# Fitting an antibody to a helix-turn-helix domain

This site mixes several kinds of chemistry. Tryptophans and leucines offer greasy surface, but they sit among arginines and a glutamate, charged groups that are costly to bury without a partner. A binder has to cover the first kind while accommodating the second.

The target is a helix-turn-helix domain protein from Posidoniimonas corsicana: MQQTTRVLDSCRLPVIHIDTLAEHLRVERRWIINHWLKYDGPAGPCPHWRDGQNTFFHVGDLDEWTHRRCLPENR

The starting binder is an antibody Fv: VH: EVQLVESGGGLVKPGGSLKLSCAASGFTFSSYYMSWVRQTPEKRLEWVATINEDGSNKYYPDSVKGRFTISRDNAKNSLYLQMSSLRSEDTAMYYCARLNLLLDLSEDSHYWGQGTSVTVSS VL: EIVLTQSPALMAASPGEKVTITCSVSLSVGLLILFWYQQKSETSPKPWIYGTSNLASGVPVRFSGSGSGTSYSLTISSMEAEDAATYYCQQELGSLATFGGGTKLEIK

The two are predicted to dock like this:
């Protein structure tokens, strides 16, 4: 057993639309915009991209960003 | 200083109804989602309900959906839980809480009241 | 649905012993932030550790938190009598909150 493979990306993490994310989190779309997209703490704003009027997230980037906010240096 | 004070608990028969109140102070109440959390006699903690800032959206677990209604009156800095069709398993200490909701992570993110006791018994 | 399983449900430790309490999450969903509460008899739960490893104000430095993915722990480096209490883990996913079953820690 010479190599431990992290869960790295034999497959890409899913992409989620902001409205679907709001439904999963049980919050409104404006909550995500105001608290995550406009987040100005040390970890930086929540990574996302837009395609026209639609806003999308890579779920893996959301996980990493949430973890970064918990780190002591980003408080 | 943040304070949450619950009231309205008591003894009620199965199938009955009860309305709990929570008076909030020490923060801008209308800016926060608010929640109810209960602790059963077995000491298990269970989330019961959450309401957004203006009361337009409300969230419940399946165990209470359709029987409990969370509401708020921002002019009175008050949170409410209307419980109906009560069952013996609803017996618990009910806490008013302000939870973090994935906002800024700080030690001031979670506040709980002292609780109000509800007993559902024949 | 996310289930938090705490282990052990009940334990005792002598003064000076190292204590480790675990919280297992049934499913590693993204955006999970873990909290720990301490509760003593007849009081409401008190925030103890937030964001996995950050001590709330007034929490002694003998406490620490760690973990990632599906496995988290609260550790007391050297047990003291005042640490006897019930400890709960809690996850938050938006407006949803889920709690572990609790670990009752007694002093020997």
């Amino acid at each position: 057993m010479q190599q431990t493979t992290r869960v790295l990306d034999s497959c890409r993490l899913p992409v989620i639309h902001i409205d679907t994310l709001a439904e999963h989190l049980r919050v409104e779309r404006r909550w995500i915009i105001n608290h995550w997209l406009k987040y100005d703490g040390p970890a930086g704003p929540c990574p996302h991209w837009r395609d026209g009027q639609n806003t999308f997230f890579h779920v893996g980037d959301l996980d990493e960003w949430t973890h970064r906010r918990c780190l002591p240096e980003n408080r | 200083e943040v304070q949450l004070v619950e009231s309205g608990g008591g003894l009620v028969k199965p199938g009955g109804s009860l309305k709990l109140s929570c008076a909030a102070s020490g923060f801008t109440f209308s800016s926060y989602y608010m929640s109810w959390v209960r602790q059963t006699p077995e000491k298990r903690l269970e989330w019961v309900a959450t309401i957004n800032e203006d009361g337009s959206n409300k969230y419940y677990p399946d165990s209470v959906k359709g029987r409990f209604t969370i509401s708020r009156d921002n002019a009175k800095n008050s949170l409410y839980l209307q419980m109906s069709s009560l069952r013996s398993e609803d017996t618990a200490m009910y806490y008013c809480a302000r939870l973090n909701l994935l906002l800024d992570l700080s030690e001031d993110s979670h506040y709980w009241g002292q609780g109000t006791s509800v007993t559902v018994s024949s | 649905e996310i289930v938090l399983t705490q282990s052990p449900a009940l334990m005792a430790a002598s003064p000076g012993e190292k204590v480790t309490i675990t919280c297992s999450v049934s499913l590693s969903v993204g955006l999970l932030i873990l909290f720990w509460y301490q509760q003593k008899s007849e009081t409401s739960p008190k925030p103890w550790i937030y964001g996995t490893s950050n001590l709330a104000s007034g929490v002694p430095v003998r406490f620490s938190g760690s973990g990632s993915g599906t496995s988290y722990s609260l550790t007391i480096s050297s047990m003291e009598a005042e640490d006897a209490a019930t400890y709960y883990c809690q996850q938050e996913l938006g407006s949803l909150a889920t709690f572990g079953g609790g670990t009752k820690l007694e002093i020997k």

All structures and binding outcomes here are model predictions, not assay measurements. Numbering runs sequentially along each chain. Antibody residues are marked heavy or light, and unmarked residues are the target's. Each candidate is compared with the parent sequence, the best design so far.

## 1. Heavy 102 and 105, light 53

With valine in place of heavy Leu102, arginine in place of heavy Leu105 and phenylalanine in place of light Ser53, predicted binding strengthens greatly. In CDR-L2, the serine has no steady partner, whereas the ring lies against His67, Cys70, Leu71 and Pro72, plausibly burying nonpolar surface.

In CDR-H3, heavy 102 trades Trp36 and its backbone hydrogen bonds for Trp31 and His35. Heavy Leu103 leaves that pair and gains a backbone bond to Arg75, while heavy 105 gives up Arg69 and Cys70 and just grazes Arg75. The credit cannot be divided, and all three edits carry forward.

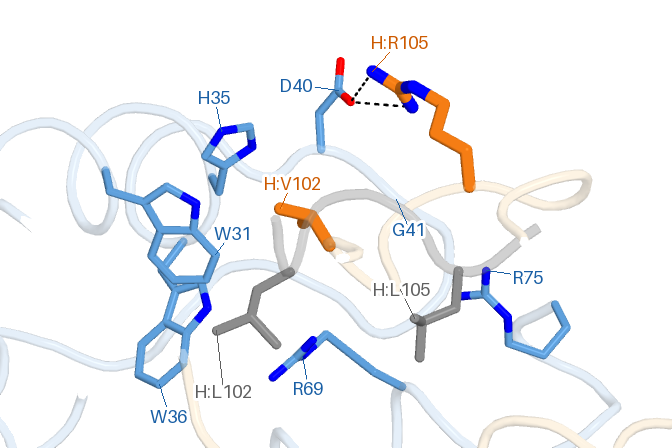
Heavy Leu102 to valine and Leu105 to arginine near Trp31, His35 and Arg75, with old side chains gray, new ones orange and target residues blue. Dashes in these pictures mark polar contacts in a single prediction; the description keeps to bonds found in a majority of the models.

## 2. Heavy 52

Arginine in place of heavy Asn52 probably binds far more loosely than the parent sequence. The CDR-H2 asparagine hydrogen-bonds to Glu28, and with arginine the model finds no reliable pose. Opposite charges look attractive, but this side chain may be too long for the space.

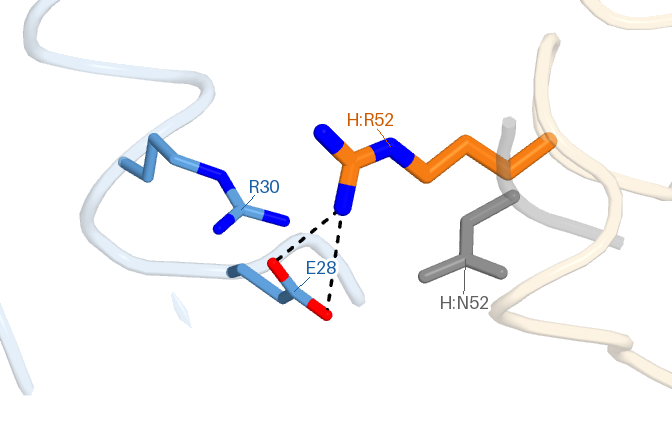
Heavy Asn52 to arginine, with Glu28 and Arg30.

## 3. Heavy 57, light 27 and 94

Phenylalanine in place of heavy Asn57, isoleucine in place of light Leu27 and alanine in place of light Gly94 are together likely detrimental to binding. The isoleucine and alanine settle against Thr5 and Leu25 respectively, but the ring cannot keep asparagine's hydrogen bond to Glu28. Light Ser95 also loses its backbone bond to Leu25. The lost bonds may outweigh the added packing.

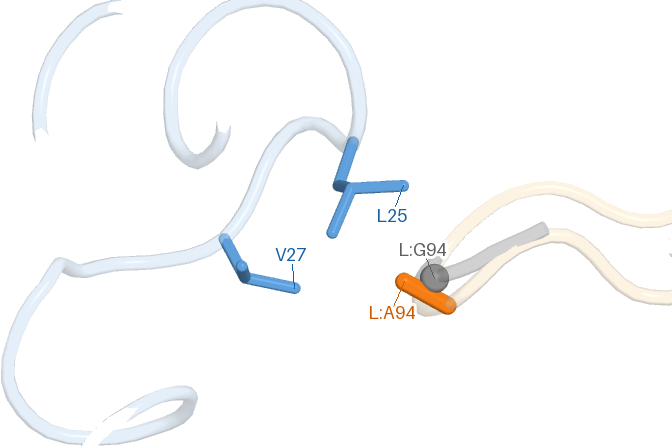
Light Gly94 to alanine, with Leu25 and Val27.

## 4. Heavy 59 and 102, light 33

Tryptophan in place of heavy Tyr59, with phenylalanine in place of both heavy Val102 and light Ile33, is predicted to destabilize the complex severely. Heavy 102 still meets Trp31 and His35, but the pose shifts and light 33 moves from Thr66 to Val7 and Trp36. Heavy 59 and heavy Tyr33 both lose hydrogen bonds to Glu28. The combined bulk may push the antibody out of register.

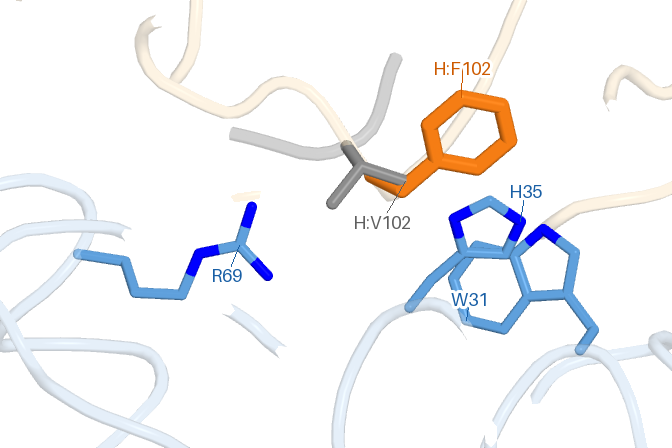
Heavy Val102 to phenylalanine, with Trp31, His35 and Arg69.

## 5. Heavy 104 and 105, light 33

With isoleucine in place of heavy Asp104, tyrosine in place of heavy Arg105 and phenylalanine in place of light Ile33, the modelled complex forms far less readily. The original residues touch Tyr39, Arg75 (lightly) and Thr66, respectively. No dependable pose emerges, so contacts cannot explain the result.

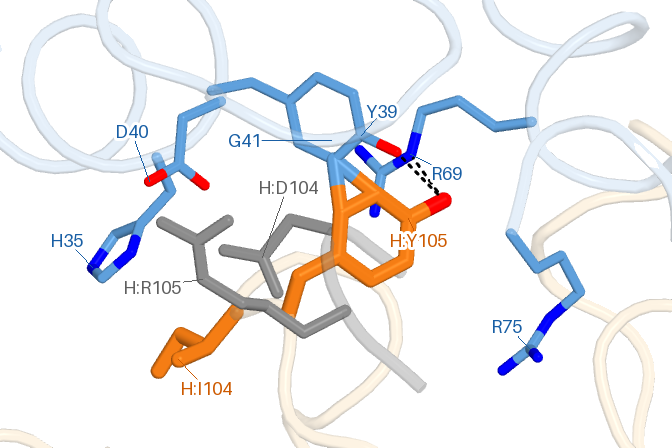
Heavy Asp104 to isoleucine and Arg105 to tyrosine, with Tyr39, Asp40 and Arg75.

## 6. Heavy 33 and 103, light 95

Think of lysine in place of heavy Tyr33, isoleucine in place of heavy Leu103 and proline in place of light Ser95 as a major predicted downgrade. The model cannot place this candidate with confidence. In the parent sequence, the tyrosine covers Val27 and Trp31, the leucine covers Arg69, Cys70 and Arg75, and the serine bonds to the backbone of Leu25 and Arg26. Proline has neither a hydroxyl nor a backbone NH, one possible cause.

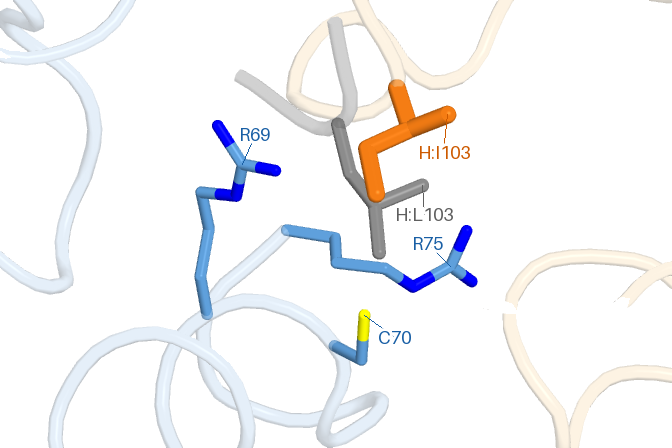
Heavy Leu103 to isoleucine, with Arg69, Cys70 and Arg75.

## 7. Light 54

When tryptophan goes in place of light Asn54, predicted binding weakens sharply. The indole rests against Pro72 and Arg75 but gives up asparagine's hydrogen bond to the Cys70 backbone. Heavy Leu103 loses its bond to Arg75, and light Phe53 leaves His67. A small polar group seems to suit this spot better.

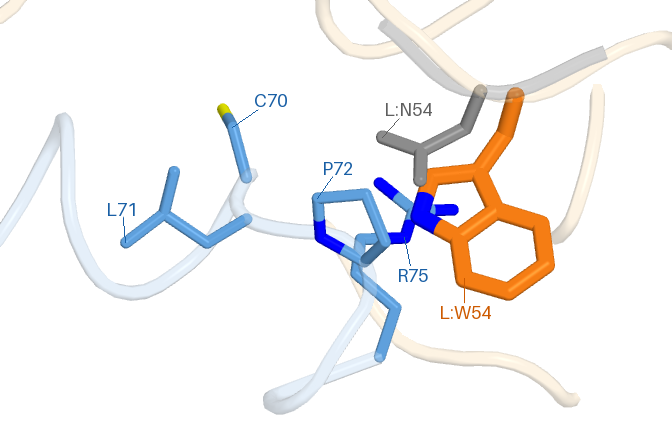
Light Asn54 to tryptophan, with Cys70, Pro72 and Arg75.

## 8. Heavy 59, light 31 and 95

Phenylalanine in place of both heavy Tyr59 and light Leu31, with glutamate in place of light Ser95, probably gives a much looser complex. Light 31 exchanges Trp36 for Leu21 and Thr66 while keeping Leu62. The other two positions lose steady contact altogether, and heavy Tyr33 drops its bond to Glu28. Losing the hold on the Leu25 to Glu28 stretch is a plausible cause.

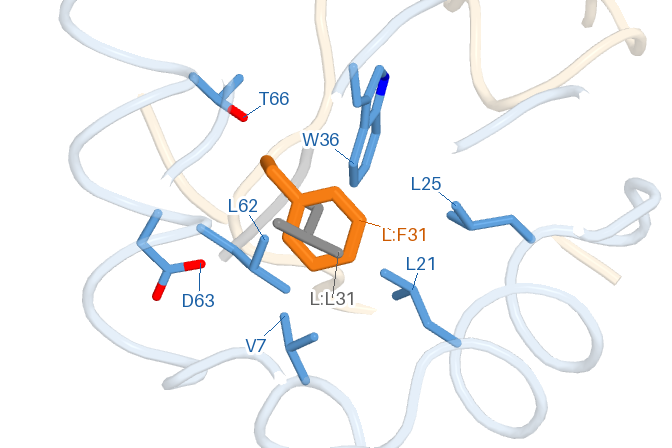
Light Leu31 to phenylalanine, with Leu21, Trp36, Leu62 and Thr66.

## 9. Light 28, 51 and 93

Phenylalanine in place of light Ser28, tryptophan in place of light Gly51 and valine in place of light Leu93 are likely very harmful to binding as a set. The phenylalanine only skims Leu8 and Asp63, and the shorter valine scarcely reaches Leu25, which leucine covers. The tryptophan meets Cys70 and Arg75, perhaps crowding heavy Leu103, whose bond to Arg75 disappears.

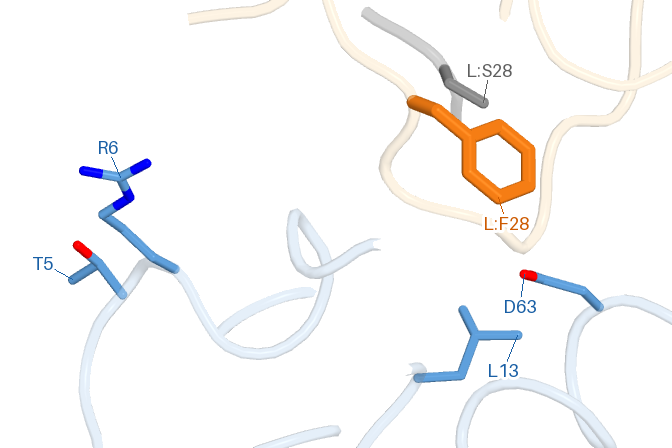
Light Ser28 to phenylalanine, with Thr5, Arg6 and Asp63.

## 10. Light 31

Tyrosine in place of light Leu31 is predicted to stabilize the complex. This CDR-L1 position leaves Trp36, keeps Leu62 and adds Leu21 and Leu25. Its backbone and that of light Gly30 now hydrogen-bond to Asp63. Wider coverage of the leucines and the new bonds may both help, and the edit joins the parent sequence.

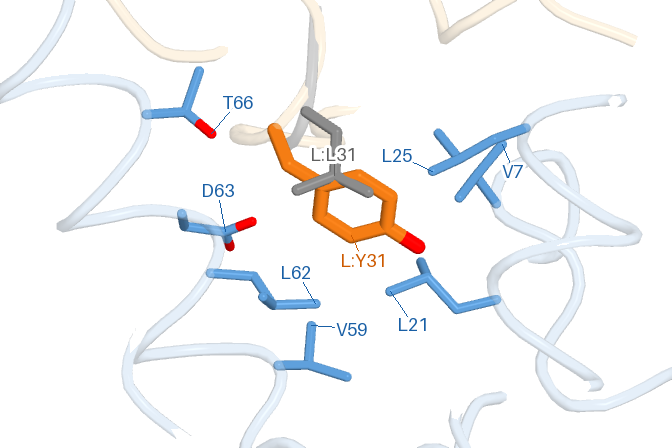
Light Leu31 to tyrosine, with Leu21, Leu25, Leu62 and Asp63.

## 11. Light 34

With phenylalanine in place of light Leu34, the modelled complex forms much less readily. Neither residue touches the target steadily. Elsewhere, heavy Tyr59 leaves Val27 and light Leu96 picks up Arg26. These changes explain little, though the ring may disturb the antibody's own packing.

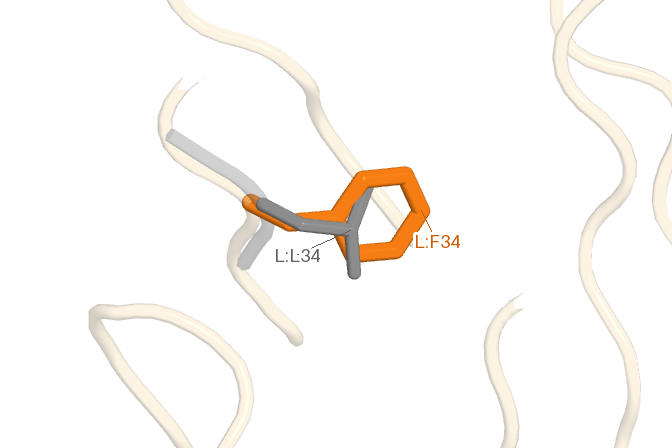
Light Leu34 to phenylalanine, with no target residue near enough to draw.

## 12. Light 54

Consider tryptophan in place of light Asn54, now alongside light Tyr31, a steep downgrade in predicted binding. Again the bond to the Cys70 backbone goes, and heavy Leu103 loses its bond to Arg75, this time along with its contact with Cys70. The repetition suggests that the bulky ring disrupts this corner.

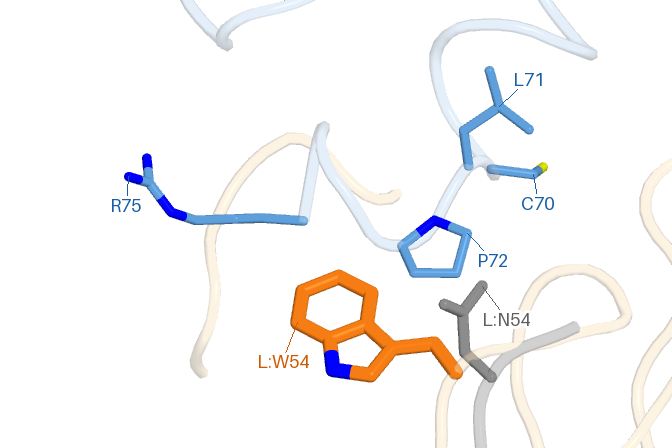
Light Asn54 to tryptophan, with Cys70, Leu71, Pro72 and Arg75.

## 13. Heavy 53, light 31 and 33

With aspartate in place of heavy Glu53 and leucine in place of both light Tyr31 and light Ile33, binding is expected to weaken greatly. The aspartate swaps an unfavorable approach to Glu28 for a salt bridge with Arg30, and light 33 stays marginal. However, light 31 returns to Trp36, losing Leu21, Leu25 and Asp63, and heavy Leu103 slips off Arg69 and Arg75. The salt bridge apparently cannot compensate.

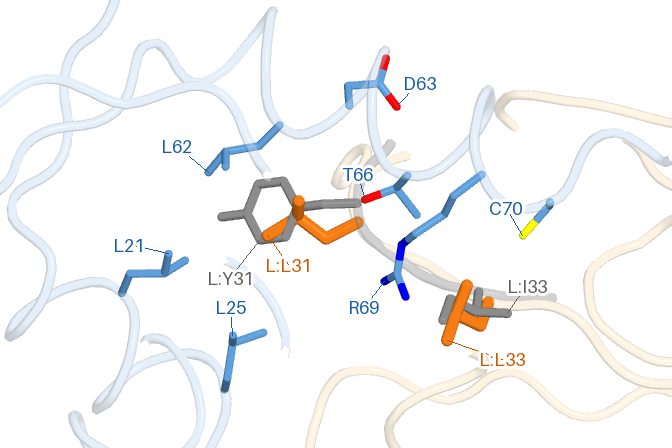
Light Tyr31 and Ile33 to leucine, with Leu21, Leu25, Leu62 and Thr66.

## 14. Heavy 33, 52 and 54

Alanine in place of heavy Tyr33, isoleucine in place of heavy Asn52 and leucine in place of heavy Asp54 probably loosen binding a great deal. Alanine reaches none of tyrosine's partners: Val27, Glu28 and Trp31. Isoleucine touches Glu28 without bonding to it, and leucine forfeits the Arg30 salt bridge. Heavy Ser56 picks up a bond to Glu28, but this charged patch seems poorly served by hydrocarbon.

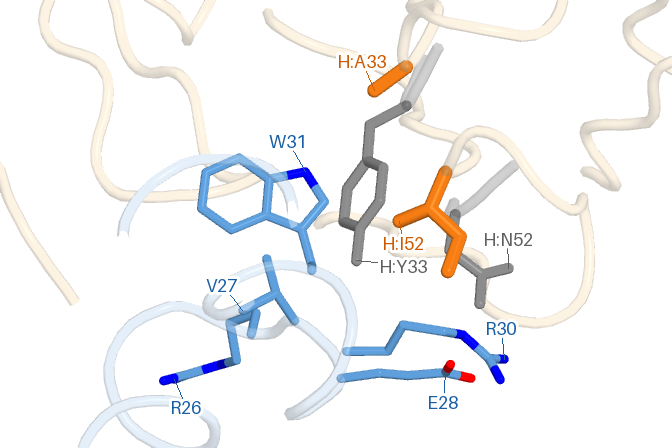
Heavy Tyr33 to alanine and Asn52 to isoleucine, with Val27, Glu28 and Trp31.

## 15. Heavy 99

Phenylalanine in place of heavy Leu99 is likely unfavorable for binding. Neither side chain makes lasting target contact, so the effect is presumably indirect. Heavy Leu101 gains Trp31, while heavy Tyr33 loses its bond to the Glu28 backbone.

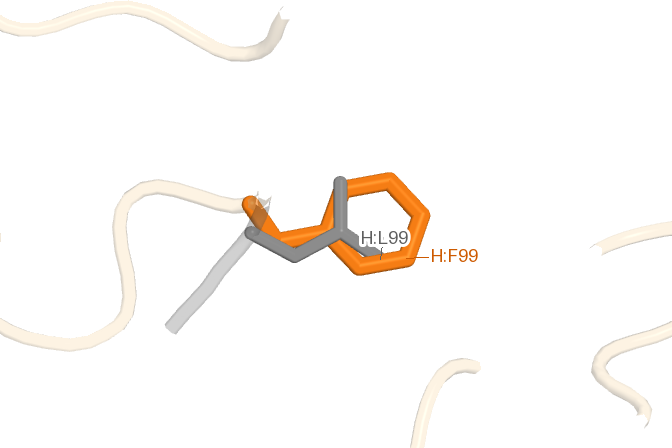
Heavy Leu99 to phenylalanine, with no target residue within drawing range.

## 16. Heavy 104, light 94 and 96

Glycine in place of heavy Asp104, asparagine in place of light Gly94 and valine in place of light Leu96 are computed to destabilize the complex heavily. The aspartate originally rests against Tyr39, and the two CDR-L3 residues lie at the fringe of Leu25. Without a trustworthy pose the cause is unclear, though moving glycines around can reshape loops.

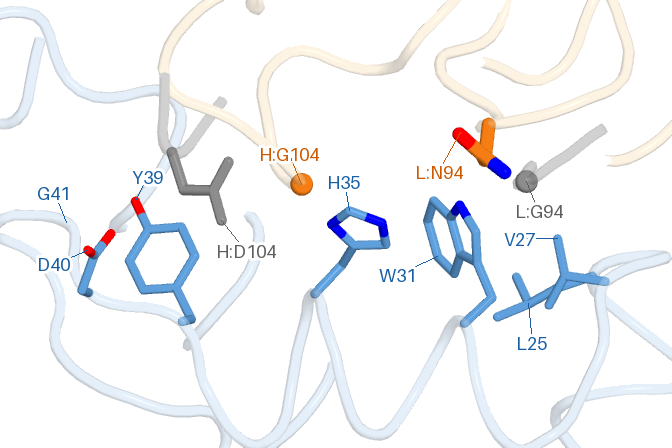
Heavy Asp104 to glycine and light Gly94 to asparagine, overlaid on the parent sequence's pose, with Leu25, Val27 and Tyr39.

## 17. Heavy 57, light 31 and 32

With serine in place of heavy Asn57, leucine in place of light Tyr31 and glycine in place of light Leu32, the modelled complex forms more readily. Serine hydrogen-bonds to Glu28, which the asparagine by now only touches, and heavy Glu53 no longer sits close to that like charge. Heavy Tyr33 loses its bond to the Glu28 side chain but keeps the backbone one.

Light 31 retains only Leu62, the Asp63 bonds vanish, and light 32 still just brushes Thr66. Since tyrosine alone outperforms leucine in candidate 10, the accompanying edits may offset its removal, though neither is tested alone. All three carry forward.

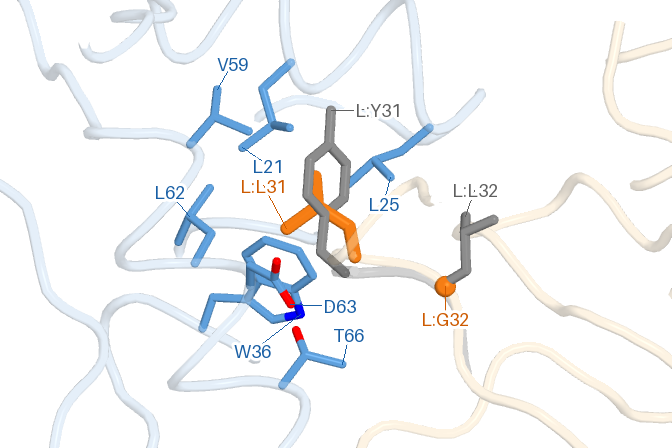
Light Tyr31 to leucine and Leu32 to glycine, with Leu21, Leu25, Leu62 and Thr66.

## What this target wants

Candidate 17 is the best overall, with a confidently modelled interface and far better predicted binding than the start: VH: EVQLVESGGGLVKPGGSLKLSCAASGFTFSSYYMSWVRQTPEKRLEWVATINEDGSSKYYPDSVKGRFTISRDNAKNSLYLQMSSLRSEDTAMYYCARLNLVLDRSEDSHYWGQGTSVTVSS VL: EIVLTQSPALMAASPGEKVTITCSVSLSVGLGILFWYQQKSETSPKPWIYGTFNLASGVPVRFSGSGSGTSYSLTISSMEAEDAATYYCQQELGSLATFGGGTKLEIK

It carries heavy Ser57, Val102 and Arg105, and light Gly32 and Phe53.

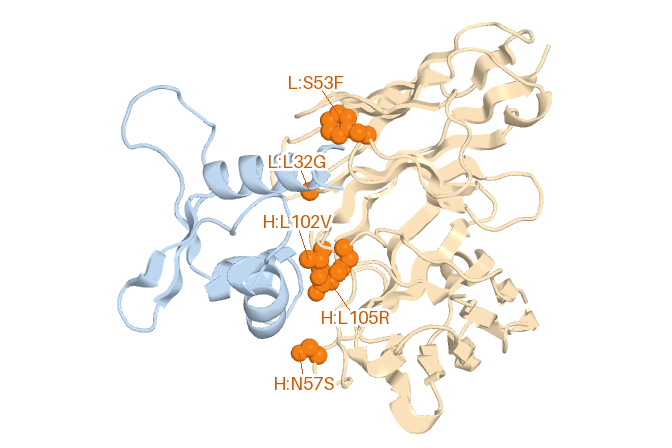
The final complex, with the target pale blue, the binder pale orange and side chains that differ from the start as orange spheres.

Around the Leu25 to Glu28 stretch, the predictions favor hydrogen-bonding side chains: tyrosines at heavy 33 and 59, and serines at heavy 57 and light 95. Leucines at light 93 and 96 add cover for Leu25 and Arg26.

Elsewhere they favor fitted nonpolar contacts: heavy Val102 against Trp31 and His35, heavy Leu103 against Arg69, Cys70 and Arg75, and light Phe53 across His67, Cys70, Leu71 and Pro72. Beside that ring, light Asn54 supplies a compact polar link to the Cys70 backbone. Light 31 covers Leu62 with leucine or tyrosine, depending on context. Many of these preferences rest on grouped edits.

The clearest things to avoid, each predicted to weaken binding alone, are arginine at heavy 52, tryptophan at light 54, and phenylalanine at light 34 or heavy 99. In these models, extra bulk tends to pay only where it finds target surface and leaves the hydrogen bonds nearby intact.